# Side-chain swaps in a minibinder against tumor necrosis factor ligand superfamily member 13

The target is human tumor necrosis factor ligand superfamily member 13.

Target sequence: AVLTQKQKKQHSVLHLVPINATSKDDSDVTEVMWQPALRRGRGLQAQGYGVRIQDAGVYLLYSQVLFQDVTFTMGQVVSREGQGRQETLFRCIRSMPSHPDRAYNSCYSAGVFHLHQGDILSVIIPRARAKLNLSPHGTFLGFVKL

Starting minibinder sequence: GVEEKIEELLLEILREPKGFLPDIDPEATARRLAEILVEAIAEGASEEEYSQELASYLRKVGISAEIAESMVRYLRRYPRFRELVRELQ

Here is the predicted structure of the unmutated complex.
Amino acid sequence: AVLTQKQKKQHSVLHLVPINATSKDDSDVTEVMWQPALRRGRGLQAQGYGVRIQDAGVYLLYSQVLFQDVTFTMGQVVSREGQGRQETLFRCIRSMPSHPDRAYNSCYSAGVFHLHQGDILSVIIPRARAKLNLSPHGTFLGFVKL
Amino acid sequence: GVEEKIEELLLEILREPKGFLPDIDPEATARRLAEILVEAIAEGASEEEYSQELASYLRKVGISAEIAESMVRYLRRYPRFRELVRELQ
């Protein structure tokens, strides 16, 4: 019984990799469309550009975006929409190499947050038509319920 | 003149990452950078010297050292910027 109870305590996990990255017409942002790559447990629902939180709780969130673009800086924001408001949970910003042949860099960040039922989490690049690498080894988003 | 053209180019470049750098004033920053560049070149500054002055001002207005140095390296490769600097010399 004790070993069974210890083994039953598992964290819900959703690790997502990109399908696509798009900008809407007249938008100054680029959003990433996600698909699940690893799932354990319930309470997290992938919804294309967002992830819906079905079970309130404390979550470890992590994101990485591999940018491949000729500019001097790039980055992303992990945004929460819920309870009638939208807010930034965390952001990441990096310099970009100046040589076109080496114009890539990755931006990784992670944090721990209380999330509420019905929250929608998304990754937003605050730049229109940002160019990023869609490799699942370079760009990903993840959730671990603690 | 050339200073105004430099200011216009710098403003165009600074507006691109506005969503990443929300605490800066792109118009005021572009104006000051153009003034700094023109003054430095008039005083005989080398490329390394005026690059350090531009990066220093970017840090003063709140841009990290990493991003400030990246912007200066990007400008040094930017064809229109190089043309305008050449016109000052």

All structures and outcomes described here are computed predictions, not experimental measurements.

## Trial 1: R77N

The swap R77N, in binder helix 4, is predicted to leave the complex about as stable as before. The arginine lies against target S98 and H99 and hydrogen-bonds to both, whereas the shorter asparagine only grazes S98. These bonds therefore appear to add little. The starting design remains the running best.

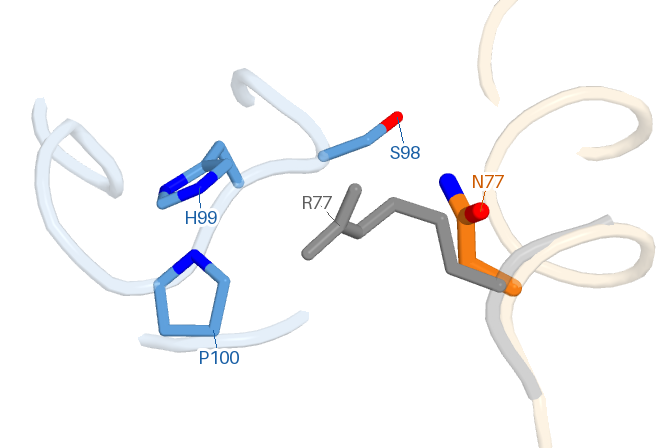
Binder swap R77N, with the old side chain in gray, the new one in orange and target S98, H99 and P100 in blue. These views use one predicted model apiece and draw its polar contacts as dashes; the description keeps to bonds found in a majority of the models.

## Trial 2: S70V and R77Q

With S70V and R77Q in helix 4, the design is expected to be a far weaker binder, and neither swap is kept. Binder S70 originally hydrogen-bonds to the backbone of target F72 and M96 and rests against S95. The variant cannot be placed reliably on the target, so its contacts are unknown. A branched valine may be too bulky this close to the target backbone, although its effect is not separated from that of R77Q.

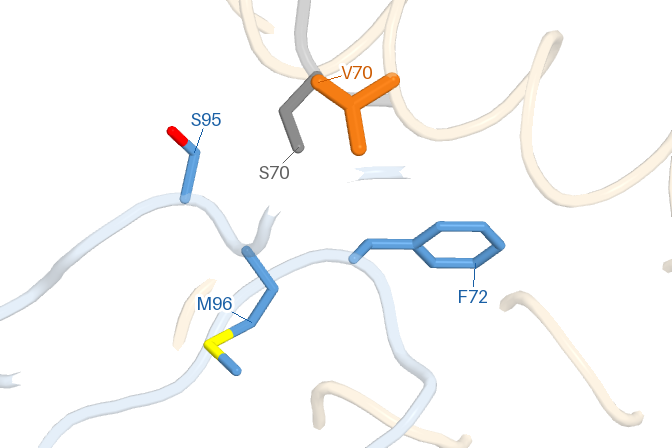
Binder swap S70V with target F72, S95 and M96.

## Trial 3: R73H

Predicted stability is essentially unchanged by R73H in helix 4. Both arginine and histidine only brush target S98, suggesting a peripheral position. Elsewhere, binder E66 loses its salt bridge to target R94, while binder L21 and I67 gain contact with target I93, perhaps in compensation. The running best keeps R73.

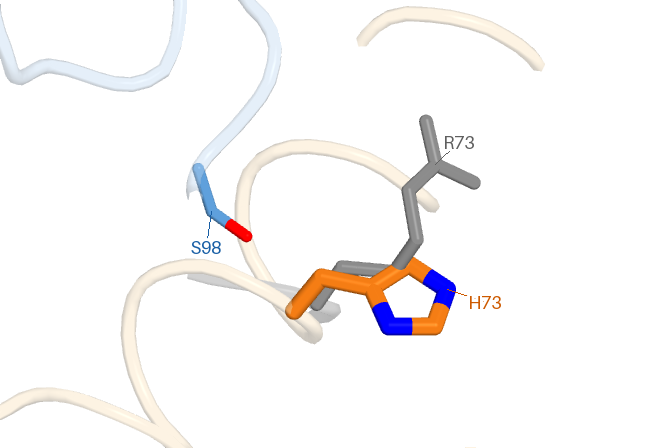
Binder swap R73H beside target S98.

## Trial 4: M71F and Y74W

Together, the helix 4 swaps M71F and Y74W are predicted to destabilize the complex. Binder position 71 touches target F72 with either side chain. Binder Y74 covers target V70, T71 and F72, but tryptophan misses V70, and binder P17 also loses contact with target F72 and T73. Two enlarged side chains may crowd this patch, though the trial cannot assign the loss to either. The pair is discarded.

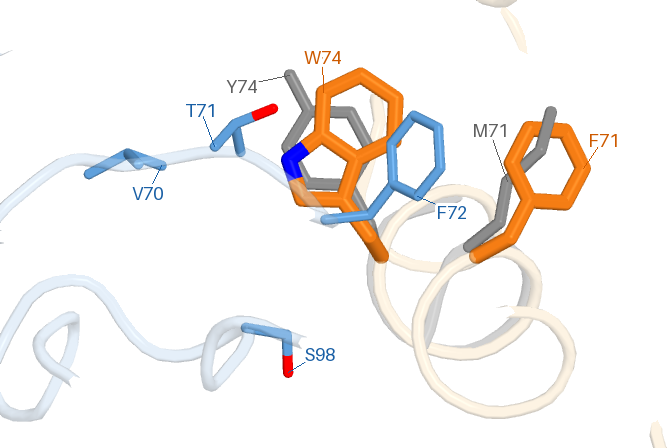
Binder swaps Y74W and M71F with target V70, T71, F72 and S98.

## Trial 5: E66S

A weaker binder is expected from E66S in helix 4. The glutamate forms a salt bridge with target R94 and hydrogen bonds with S95, including its backbone. Serine is short and uncharged, and it scarcely reaches S95. Losing this polar network probably explains the decline, despite a new backbone hydrogen bond from binder G19 to target R91. E66 stays.

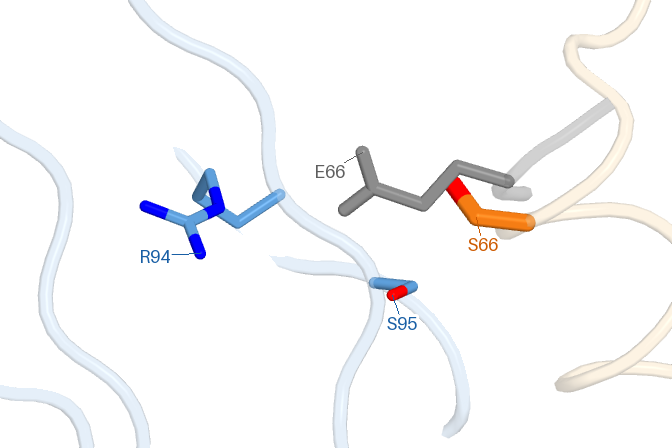
Binder swap E66S with target R94 and S95.

## Trial 6: G19M and R77Q

Combining G19M in helix 1 with R77Q in helix 4 is predicted to destabilize the complex, so both are dropped. Methionine settles against target P126, which glycine hardly touches. Glutamine stays against target S98 but gives up the arginine's hydrogen bonds and its contact with H99. Because R77N sheds those interactions without evident cost, replacing the flexible glycine is a plausible cause, but G19M is not tested alone.

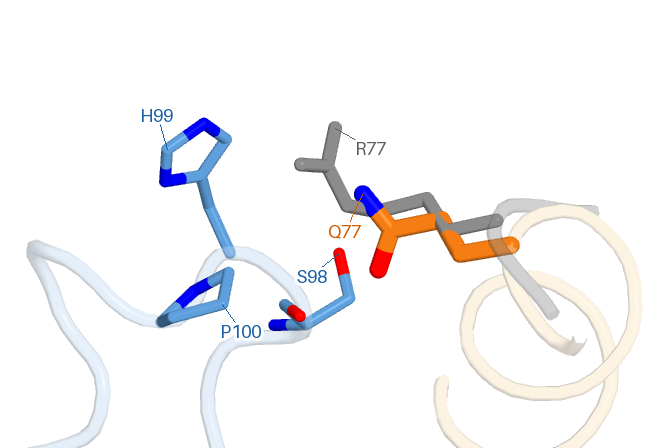
Binder swap R77Q with target S98, H99 and P100.

## Trial 7: G1S and D23G

The design carrying the loop swaps G1S and D23G is expected to bind about as well as the running best. Neither position makes lasting contact with the target before or after, which probably explains the indifference. Contacts shift around binder G19 and I67 without a clear net effect, and the starting design is retained.

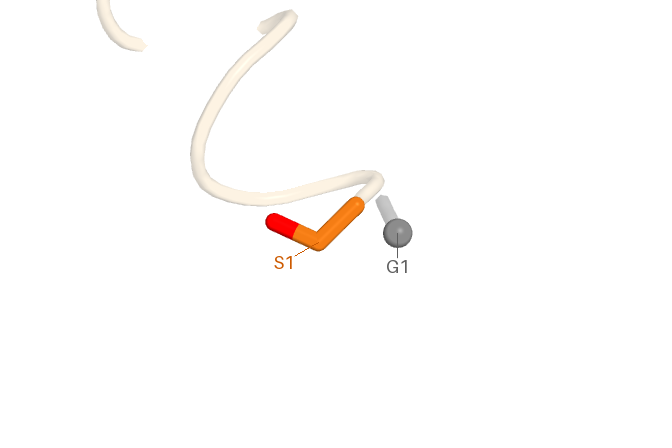
Binder swap G1S, with no target residue near enough to be drawn.

## Trial 8: F20L

F20L, in helix 1, is predicted to stabilize the complex. Phenylalanine sits against target M74, G75, I93, P126 and R127, and leucine keeps all of these but R127. Binder L21 and I67 now also reach target I93, and binder P22 meets target R91. The smaller hydrophobic side chain may fill the site while letting its neighbors approach more closely. This variant becomes the running best.

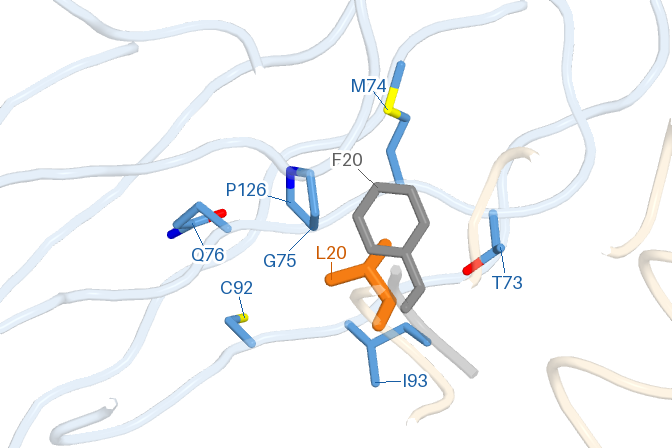
Binder swap F20L among target residues including M74, G75, I93 and P126.

## Trial 9: P17A and S70A

Adding P17A in helix 1 and S70A in helix 4 is expected to give a stronger binder. Binder A17 keeps the proline's contact with target F72 but not T73. Binder A70 lacks the serine's hydrogen bonds to the target backbone, yet still fits against F72 and S95. Binder L21 also joins the group around target F72.

Alanine favors helices and is easier to bury than a hydroxyl-bearing side chain, so either swap could contribute. Both join F20L in the running best.

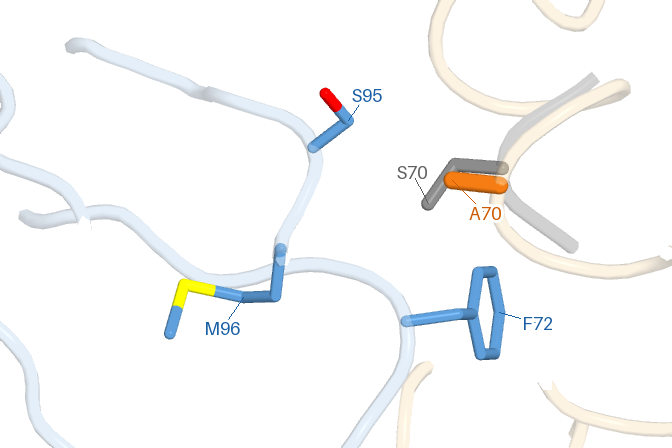
Binder swap S70A with target F72, S95 and M96.

## Trial 10: I67E

The complex is predicted to be destabilized by I67E in helix 4. Isoleucine nestles among target F72, I93, R94 and S95. Glutamate hydrogen-bonds to target T73 and the S95 backbone but leaves F72, I93 and R94, and neighboring binder E66 loses its salt bridge. The new bonds apparently do not repay the cost of placing a charge in a largely nonpolar site. I67 is retained.

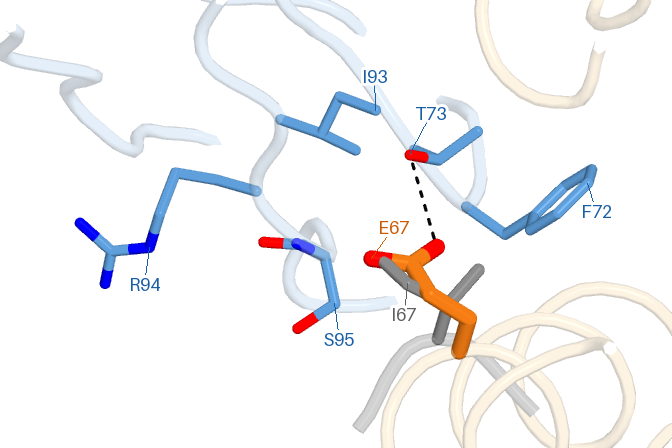
Binder swap I67E with target F72, T73, I93, R94 and S95.

## Trial 11: Y74M and R77Q

Y74M and R77Q, both in helix 4, yield what is expected to be a weaker binder. Methionine touches target T71 and F72 but, like tryptophan earlier, misses V70. Glutamine hydrogen-bonds to target S98 and loses H99. Tyrosine may best match the shape of this patch, although neither replacement for it is tested alone. The running best is unchanged.

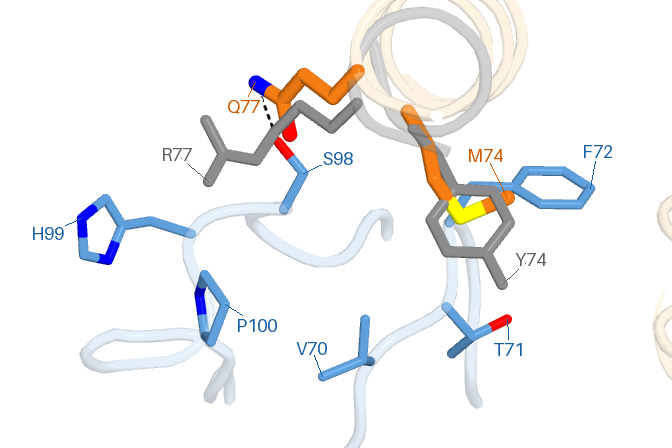
Binder swaps Y74M and R77Q with target V70, T71, F72, S98, H99 and P100.

## Trial 12: M71F

On its own, M71F in helix 4 is predicted to stabilize the complex slightly. Both side chains contact target F72, but an aromatic ring may fit against it somewhat better. Binder L20 also gains contact with target R127. The result points toward Y74W as the liability in trial 4, with the caveat that the surrounding sequence has since changed. M71F is carried forward.

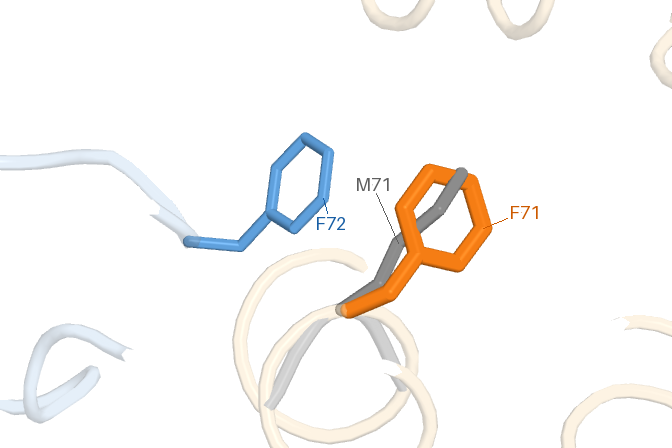
Binder swap M71F beside target F72.

## Trial 13: V2L

No appreciable change in binding is expected from V2L, at the start of helix 1. Neither valine nor leucine engages the target steadily, and the small contact shifts at binder L20, P22 and A70 have no evident net effect. The swap is not adopted.

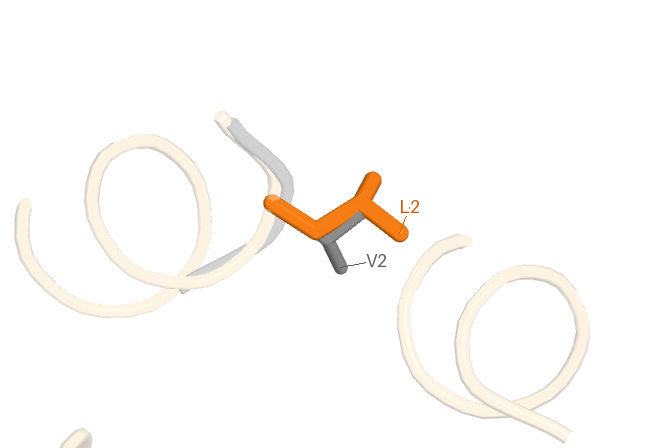
Binder swap V2L, with no target residue close enough to show.

## Trial 14: E16D and L21F

E16D in helix 1, paired with L21F in the following loop, is predicted to destabilize the complex. Binder E16 forms a salt bridge with target R127, whereas the shorter aspartate is left with a backbone hydrogen bond. Phenylalanine extends the leucine's contact with target F72 to T73 and I93, but binder L20 loses target R127. The looser hold on R127 may outweigh the added packing. Neither swap is kept.

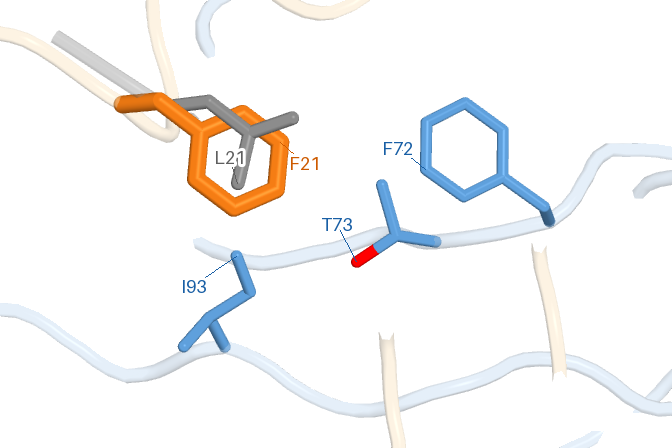
Binder swap L21F with target F72, T73 and I93.

## Trial 15: L21F

With L21F alone, the design is expected to be a slightly weaker binder, and L21 stays. The loop residue trades target F72 for T73 and I93. Binder E16, though unchanged, again loses its salt bridge to target R127, suggesting that the larger ring displaces this segment. The milder decline hints that E16D adds a cost of its own in trial 14.

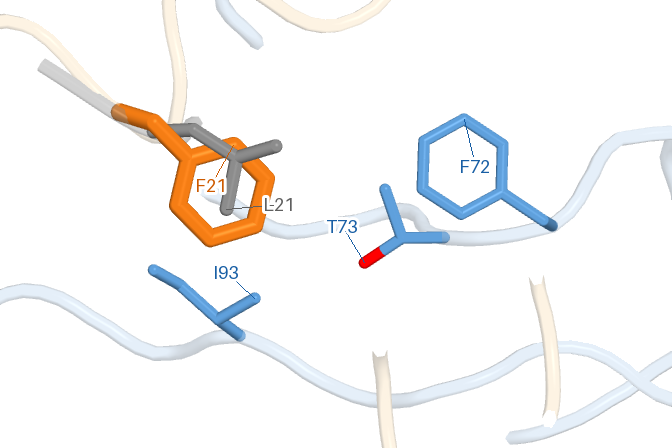
Binder swap L21F beside target F72, T73 and I93.

## The resulting design and the target's preferences

The overall best design carries P17A, F20L, S70A and M71F. It is expected to be a far stronger binder than the starting design, and its interface is modelled with confidence.

Final sequence: GVEEKIEELLLEILREAKGLLPDIDPEATARRLAEILVEAIAEGASEEEYSQELASYLRKVGISAEIAEAFVRYLRRYPRFRELVRELQ

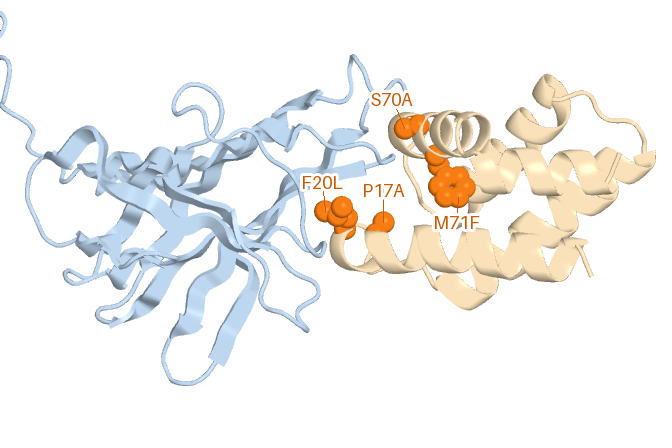
The whole final complex, with the target in pale blue, the binder in pale orange and side chains that differ from the start as orange spheres.

The predictions favor a hydrophobic enclosure around target F72, built from binder I13, A17, L21, I67, A70, F71 and Y74. Within it, isoleucine is preferred to a charge at 67, phenylalanine has a slight edge over methionine at 71, and leucine has one over phenylalanine at 21. Beside it, leucine at binder position 20 suits target M74, G75 and P126 better than phenylalanine does. Support for alanine at 17 and 70 and tyrosine at 74 comes only from paired swaps.

Around this core, the predictions favor glutamates at binder positions 66 and, less certainly, 16, which pair with target R94 and R127, respectively. Binder positions 1, 2, 23 and 73 appear tolerant of the swaps tried, and 77 accepts asparagine. The changes to avoid are charging position 67, shortening the salt-bridging glutamates and, more tentatively, adding bulk at 19 or going beyond a small side chain at 70.